The target is a response regulatory domain-containing protein from Cyanophyceae.

Target sequence: MMSKKILVVDDDEAIREVIKSCLEELAAWEVLLAASGLEGLRIANSEPLDAILLDISMPEMNGIEMLRKLQENYPAREIPVFLLTGRVLSGDRQPFLQLPQVVGVIVKPFNAIKLVEQVAHCLGWKLEFL

Starting minibinder: QRLQEIIQRILRRLFLRAAAKARERFRRSGGGPSDEDIREFFRKFFSKELRELVEMFFPDEDDEDLFADLRDSFDDYQREFERL

This is the structural model for those sequences.
């Protein structure tokens, strides 16, 4: 089974490390981390990613700006994106749920096992270890 | 059984990362950790931080079963932490 490469973008170090550890141990996926939308965009434009987990609750519209910039760039605009949300954002995020690049939403705090299952299910990936 | 073993590896990994960050903090302070600093780190981490992580991210799992392996290795981890 080929490993998947996932980028996790979240300004909270603890969240990034929990997600990384869970994806690597539960699914054997390779995980890259970014602490900001700018760093995430740089990685998405330079690495062959299979998916992005993107926190849209980062301050100053940081995650939303990254999402908009992804849409402008080939091949980055074809990478499936899961949005991470703390339920803090108002209706502003509802239009972004309809973008074809956005394939799912994960609400924080999340069950780590269900996060891995949700990502795999939405993308049609098989989980050998679950 | 198998899922529990995987979660235990995740928790050990998060523990080791937290220990490494604590070692770096002590190293920047120039003195290294005291015995009380080490005891406080382990007391806080096992009694609070790991339990909060399990309750938040693995809510269907029993804390005591998940921590058993880490407790068996406690002295080894403490010795590594003291070697900053």

All structures and outcomes here are computed predictions, and none has been tested experimentally.

## Arg17

The binder's Arg17, in helix 1, forms salt bridges with target Glu13 and Glu17. Is changing Arg17 to Lys likely to strengthen binding?

No, it is probably neutral, and the starting design remains the current lead. Lysine lies against target Glu17 but makes neither salt bridge, suggesting that these charge pairs contribute little.

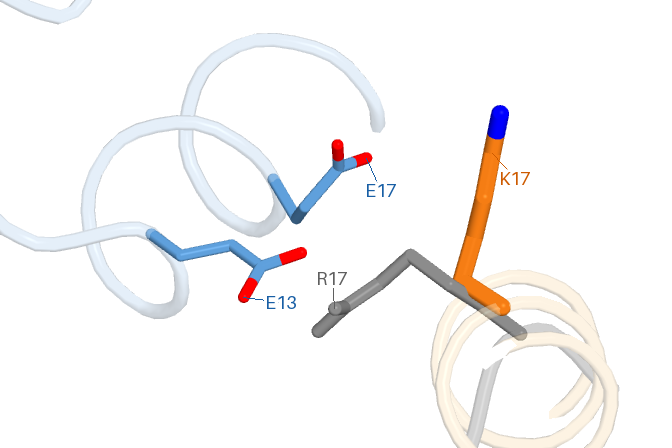
Arg17 to Lys beside target Glu13 and Glu17, with the old side chain gray, the new one orange and target residues blue. The close-ups each come from a single predicted structure, whose polar contacts are dashed; the text follows the consensus of the predictions, so the two can differ.

## Ile7, Leu14 and Phe57

In helix 1, Ile7 grazes target Ile113, and Leu14 rests on target Glu17 and Val18. Phe57, in helix 2, contacts target Ile15, Val18 and Phe110, and its backbone hydrogen-bonds to target Ala112. Do Ile7 to Leu, Leu14 to Ala and Phe57 to Leu together weaken or strengthen binding?

They are predicted to weaken it, and the mutant cannot be placed reliably. Shrinking two hydrophobic side chains may leave gaps, though no single edit can be blamed.

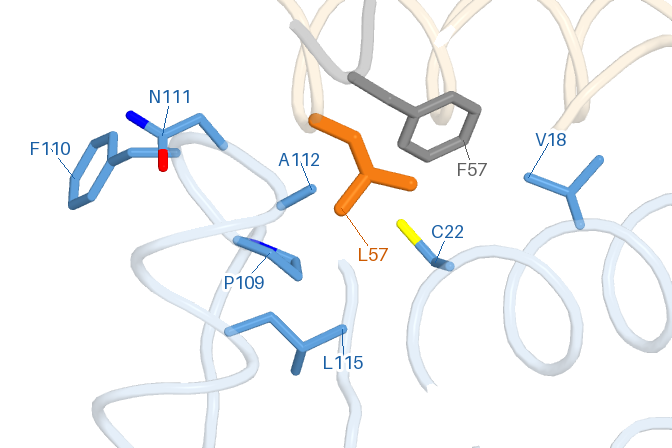
Phe57 to Leu near target Val18, Phe110 and Ala112.

## Glu52, Glu55 and Met56

On helix 2, Glu52 and Glu55 make no lasting target contact, while Met56 brushes target Pro109 and Phe110. Would Glu52 to Ile, Glu55 to Gln and Met56 to Ala raise, lower or preserve binding?

They raise predicted binding, and this mutant becomes the current lead. The binder shifts, with Ile52 settling against target Ala14, Ile15, Val18 and Phe110. Ala56 meets target Phe110 and makes the backbone hydrogen bond to target Ala112, while Gln55 touches only lightly. Covering a hydrophobic patch and shedding negative charge near an acidic target could both help, but the edits share the credit.

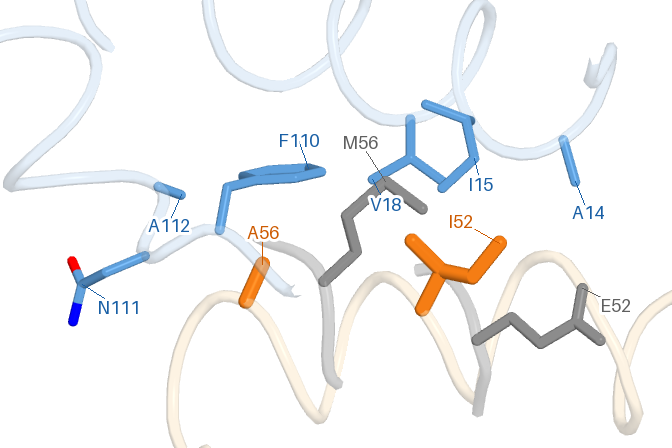
Glu52 to Ile and Met56 to Ala near target Ile15, Val18 and Phe110, with the old binder laid onto the new pose.

## Arg13, Glu49 and Leu53

Arg13, in helix 1, forms salt bridges with target Glu24 and Glu25. In helix 2, Glu49 lies on target Ala14 and Val18, and Leu53 also meets that valine. If you can afford only improvements, does a mutant with Arg13 to Val, Glu49 to Asp and Leu53 to Met qualify?

It doesn't; predicted binding falls sharply, leaving no dependable pose. Valine cannot form salt bridges, and aspartate offers less carbon for packing, so either or both may contribute.

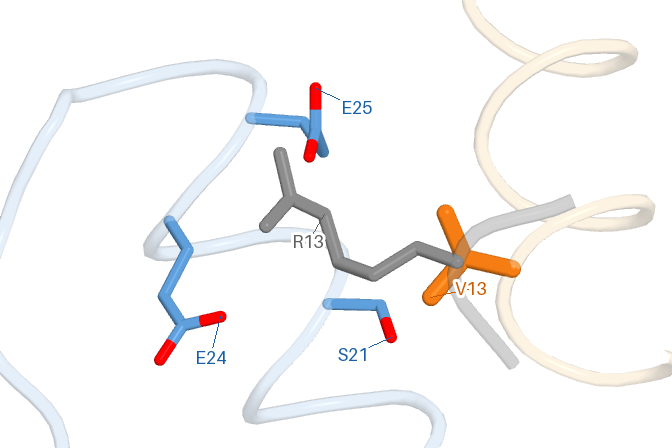
Arg13 to Val beside target Ser21, Glu24 and Glu25.

## Glu36

Glu36 sits in helix 2 without any regular target contact. Is Glu36 to Ala likely to strengthen binding?

No, the prediction hardly moves. Alanine makes no contact either, and removing a charge this far from the interface apparently matters little.

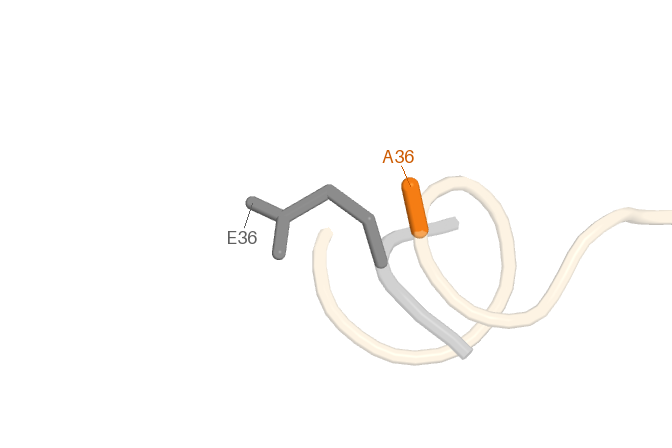
Glu36 to Ala, with no target residue close enough to draw.

## Ile52

The current lead's Ile52 covers target Ala14, Ile15, Val18 and Phe110. Does Ile52 to Asp weaken or strengthen binding?

It greatly weakens predicted binding, and the pose becomes uncertain. Burying a carboxylate among nonpolar groups would strip away its water with nothing in return. The earlier Glu52 made no steady contact here, which fits a patch unsuited to acids.

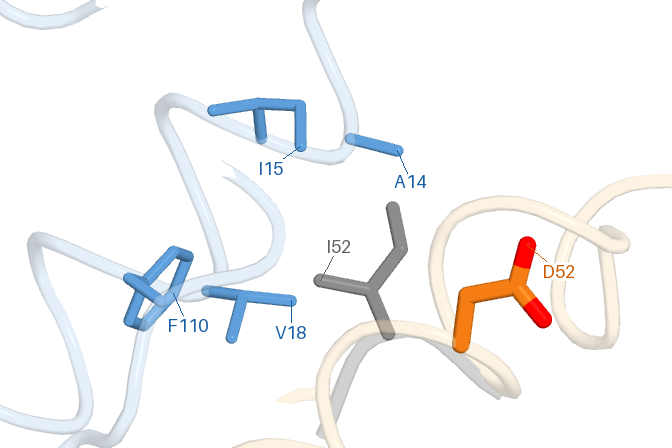
Ile52 to Asp by target Ala14, Ile15, Val18 and Phe110, with the mutant laid onto the earlier pose.

## Glu49

Glu49 holds an acidic side chain against target Ala14 and Val18. Would Glu49 to Met raise, lower or preserve binding?

It raises predicted binding substantially, making this mutant the current lead. Met49 keeps both contacts and adds target Glu17. Nearby, binder Ile6 regains contact with target Leu26, while binder Leu53 loosens from target Val18. Methionine probably succeeds by offering similar reach without a negative charge, which suits both the nonpolar surface and the neighboring glutamate.

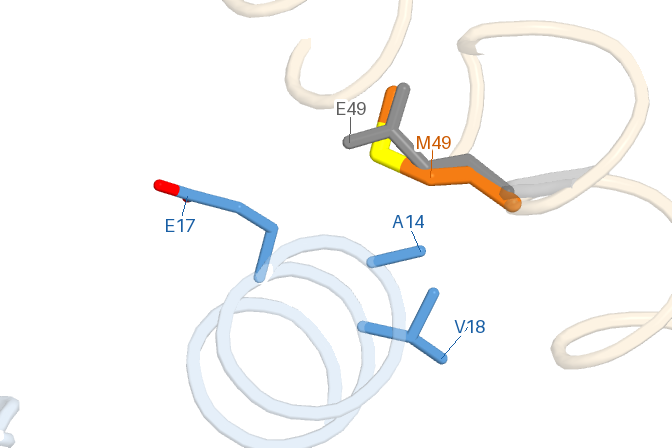
Glu49 to Met against target Ala14, Glu17 and Val18.

## Arg13

Arg13 leans on target Glu24 and Glu25 and pairs with both charges. On a budget reserved for gains, does Arg13 to Lys qualify?

It doesn't; predicted binding is flat, so arginine stays. Lysine preserves both salt bridges and lies along target Ser21 and Glu25. Either long, positive side chain seems to serve.

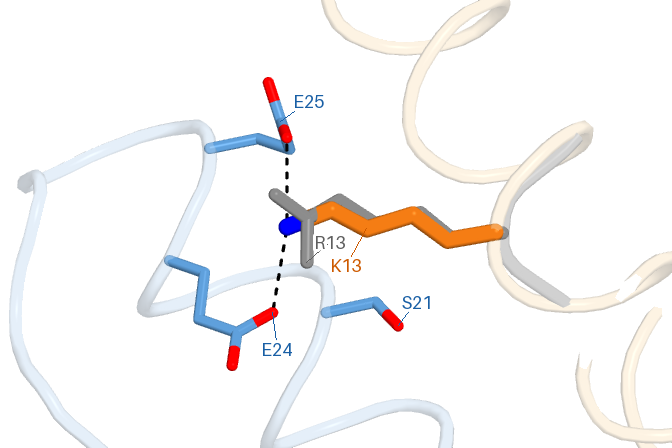
Arg13 to Lys beside target Ser21, Glu24 and Glu25.

## Arg13, Leu14 and Phe57

Beside Arg13 and its salt bridges, Leu14 contacts target Glu17 and Val18. Phe57 now nestles among target Cys22, Leu26, Ala112 and Ile113. Are Arg13 to Gln, Leu14 to Phe and Phe57 to Ile likely to strengthen binding?

No, they probably weaken it a great deal. Gln13 loses the salt bridges, Phe14 meets target Val18 and Ser21, and Ile57 only skims target Asn111 and Ala112. Lost charge pairing and a vacated hydrophobic site are both plausible causes.

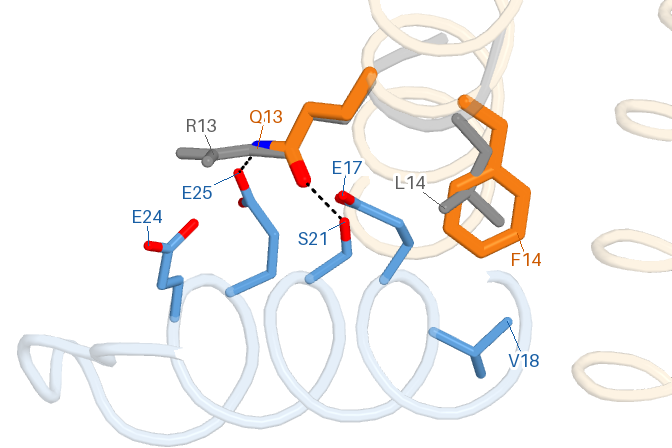
Arg13 to Gln and Leu14 to Phe near target Val18, Ser21, Glu24 and Glu25.

## Ile10, Lys48 and Leu53

Ile10, in helix 1, sits on target Ser21, Cys22 and Glu25. In helix 2, Lys48 forms a salt bridge with target Asp12, and Leu53 lightly touches target Val18 and Cys22. Do Ile10 to Asp, Lys48 to Leu and Leu53 to Arg weaken or strengthen binding?

They are expected to weaken it severely, and no clear pose emerges. The mutant removes a charge pair and introduces charges at two nonpolar positions, including an acid near target Glu25. Any of these could be costly.

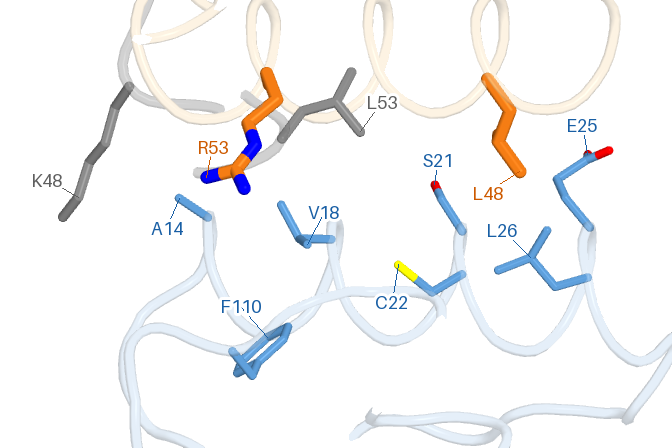
Leu53 to Arg and Lys48 to Leu near target Ala14, Val18 and Cys22.

## Lys21, Gln55 and Ala56

Lys21, in helix 1, pairs with target Glu13. Gln55 rests on target Pro109, while Ala56 contacts target Phe110 and hydrogen-bonds to the target's Ala112 backbone. Would Lys21 to Ser, Gln55 to Glu and Ala56 to Met raise, lower or preserve binding?

They preserve it in the prediction, and the current lead stands. Ser21 loses the salt bridge and Glu55 makes little contact, but Met56 keeps the hydrogen bond and reaches target Cys22. Restoring the original residues at 55 and 56 without harm hints that Ile52 drove the earlier gain, though effects could cancel here.

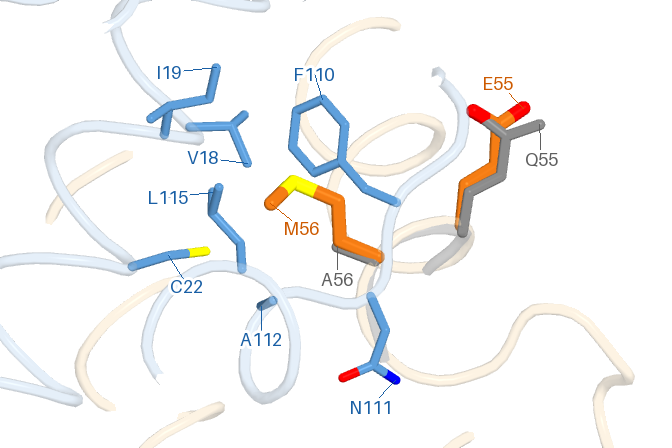
Ala56 to Met and Gln55 to Glu near target Cys22, Phe110 and Ala112.

## Phe45, Lys48 and Phe57

Phe45, in helix 2, lies over target Glu13 and Ala14. Lys48 pairs with target Asp12, and Phe57 occupies the site by target Leu26 and Ile113. With funds only for improvements, does combining Phe45 to Leu, Lys48 to Tyr and Phe57 to Ser qualify?

It doesn't; predicted binding drops steeply, with no trustworthy placement. Small, polar serine seems a poor substitute for a ring at a hydrophobic site, and tyrosine cannot maintain the salt bridge.

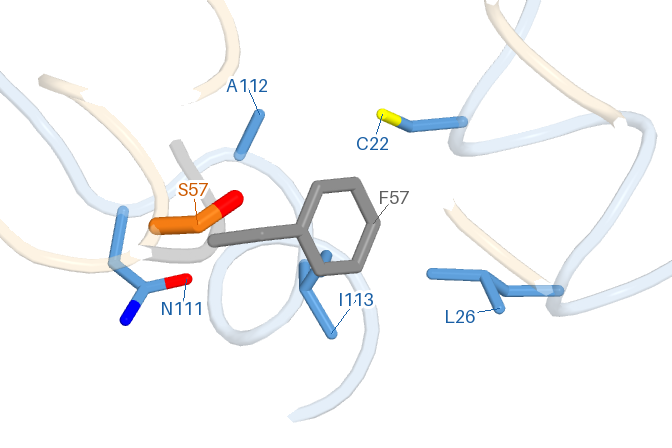
Phe57 to Ser near target Cys22, Leu26, Ala112 and Ile113.

## Phe45

Phe45's ring covers target Glu13 and Ala14. Is Phe45 to Leu, on its own, likely to strengthen binding?

No, it is probably neutral and is not kept. Leucine touches the same residues, so a ring appears unnecessary. This points to positions 48 and 57 for the preceding mutant's loss.

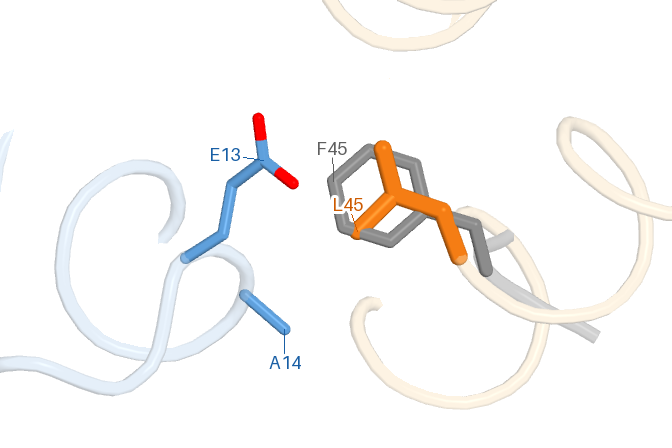
Phe45 to Leu against target Glu13 and Ala14.

## Leu3

Leu3, near the start of helix 1, just reaches target Ile113. Does Leu3 to Met weaken or strengthen binding?

Neither; predicted binding holds steady. Methionine engages target Leu26 and Ile113, but binder Phe57 loses contact with that isoleucine. One contact may simply replace another.

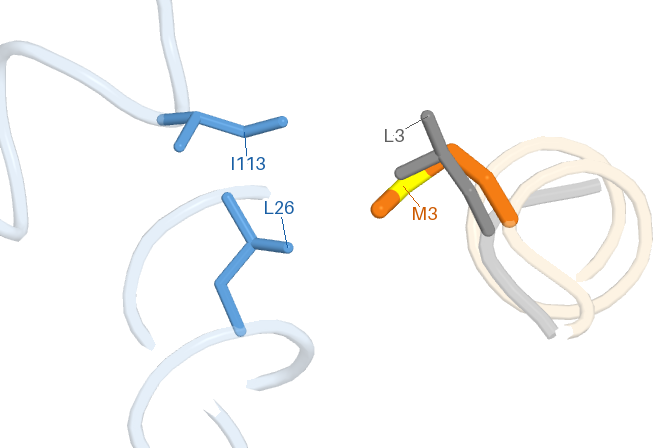
Leu3 to Met beside target Leu26 and Ile113.

## Arg25, Arg39 and Asp62

The binder's Arg25 in helix 1, Arg39 in helix 2 and Asp62 in a loop all lack persistent target contacts. Would Arg25 to Lys, Arg39 to Lys and Asp62 to His raise, lower or preserve binding?

They are predicted to preserve it. The replacements also stay clear of the target, which likely explains the indifference.

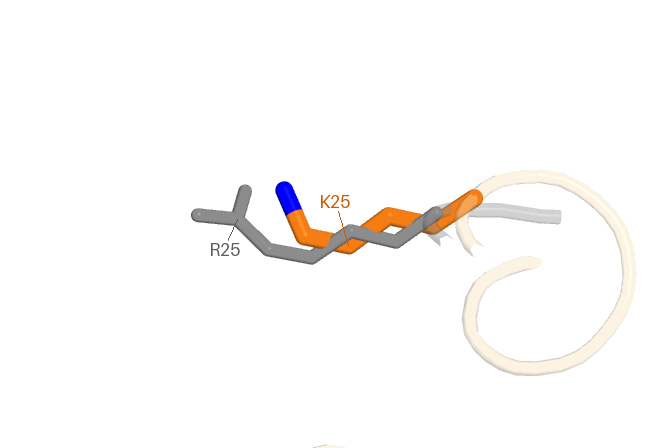
Arg25 to Lys, with no target residue near enough to show.

## Pro59

Pro59, in the loop after helix 2, has no stable target contact in the current lead. If only stronger binders merit the expense, does Pro59 to Arg qualify?

It doesn't; computed binding stays level. Arginine reaches target Pro109, but this peripheral contact probably buries too little surface to matter.

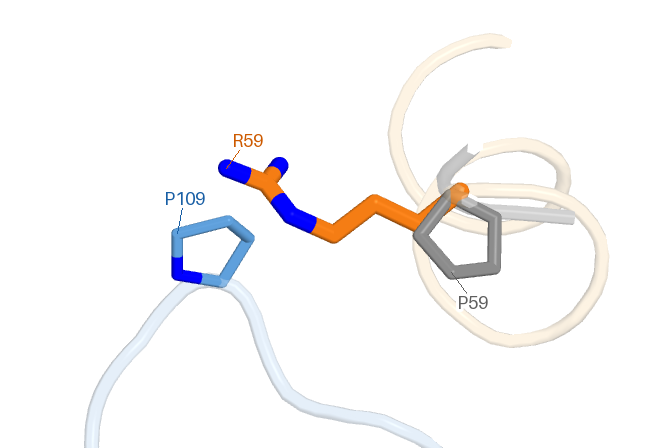
Pro59 to Arg beside target Pro109.

## Arg17

In the current lead, Arg17 lies against target Glu17 and forms a salt bridge with it. Is Arg17 to Gln likely to strengthen binding?

No, it is probably neutral. Glutamine keeps the packing without the charge. As with lysine earlier, the salt bridge appears dispensable.

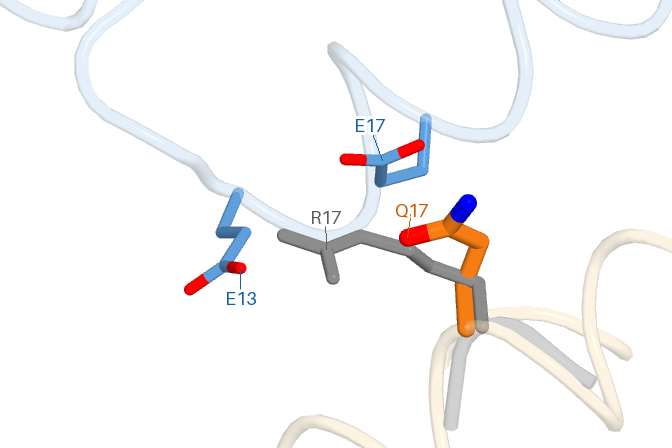
Arg17 to Gln near target Glu13 and Glu17.

## Arg9, Ile10 and Leu53

Arg9, in helix 1, pairs with target Glu25. Ile10 contacts target Ser21, Cys22 and Glu25, while Leu53 grazes target Val18 and Cys22. Do Arg9 to Gln, Ile10 to Leu and Leu53 to Met weaken or strengthen binding?

They weaken predicted binding. Gln9 still touches target Glu25 without the salt bridge, Leu10 keeps the same partners, and Met53 remains marginal. The missing charge pair is a reasonable suspect, although altered packing could also contribute.

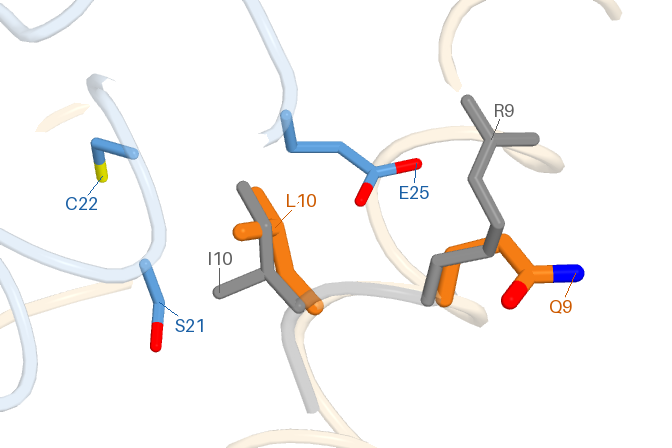
Ile10 to Leu and Arg9 to Gln beside target Ser21, Cys22 and Glu25.

## Leu3, Ile6 and Leu14

Along helix 1, Leu3 brushes target Ile113, Ile6 rests on target Glu25 and Leu26, and Leu14 meets target Glu17 and Val18. On an improvements-only budget, does a mutant with Leu3 to Val, Ile6 to Leu and Leu14 to Phe qualify?

It doesn't; predicted binding goes far down. Val3 loses touch, Leu6 keeps its partners, and Phe14 trades target Glu17 for Ser21. Binder Ile10, Ile52 and Phe57 each lose a contact. The bulky ring may pry the interface apart. Both mutants carrying it fare badly, but neither isolates it.

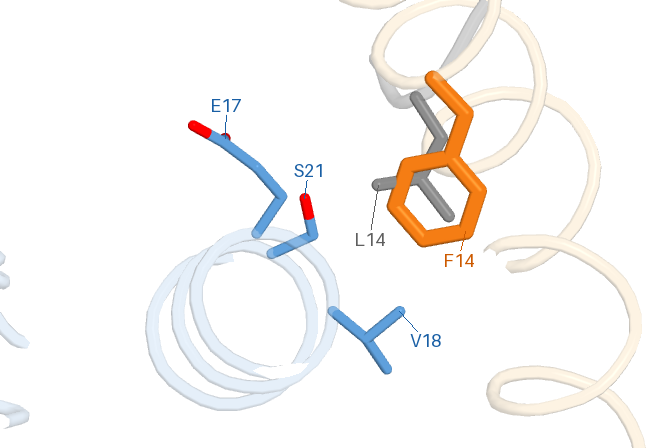
Leu14 to Phe against target Glu17, Val18 and Ser21.

## What the target wants

The best design carries Glu49 to Met, Glu52 to Ile, Glu55 to Gln and Met56 to Ala, and is predicted to bind far better than the starting design.

Final sequence: QRLQEIIQRILRRLFLRAAAKARERFRRSGGGPSDEDIREFFRKFFSKMLRILVQAFFPDEDDEDLFADLRDSFDDYQREFERL

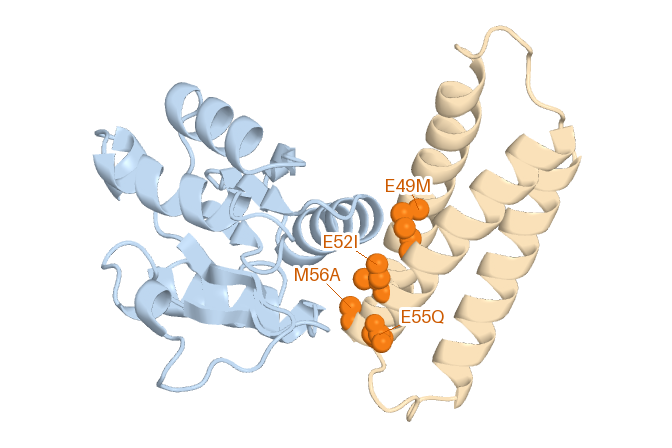
The final complex, with the target pale blue, the binder pale orange and side chains that differ from the start as orange spheres.

The predictions favor hydrophobic side chains at binder positions 49 and 52, with methionine over target Ala14 and Val18, and isoleucine extending the cover to target Ile15 and Phe110. Single edits argue against acids at both positions.

Evidence from combined edits favors keeping Phe57 against target Cys22, Leu26, Ala112 and Ile113, and aliphatic residues at binder positions 6, 10 and 14. Shrinking Phe57, enlarging Leu14 or charging positions 10 and 53 accompanies predicted losses. Binder position 56 hydrogen-bonds to target Ala112 through its backbone and accepts alanine or methionine.

Around this core, the predictions favor arginine or lysine at binder position 13, facing target Glu24 and Glu25, and more tentatively Arg9 and Lys48, facing target Glu25 and Asp12. The salt bridges from binder positions 17 and 21 seem optional, and edits at or beyond the interface's edge bring no predicted gain.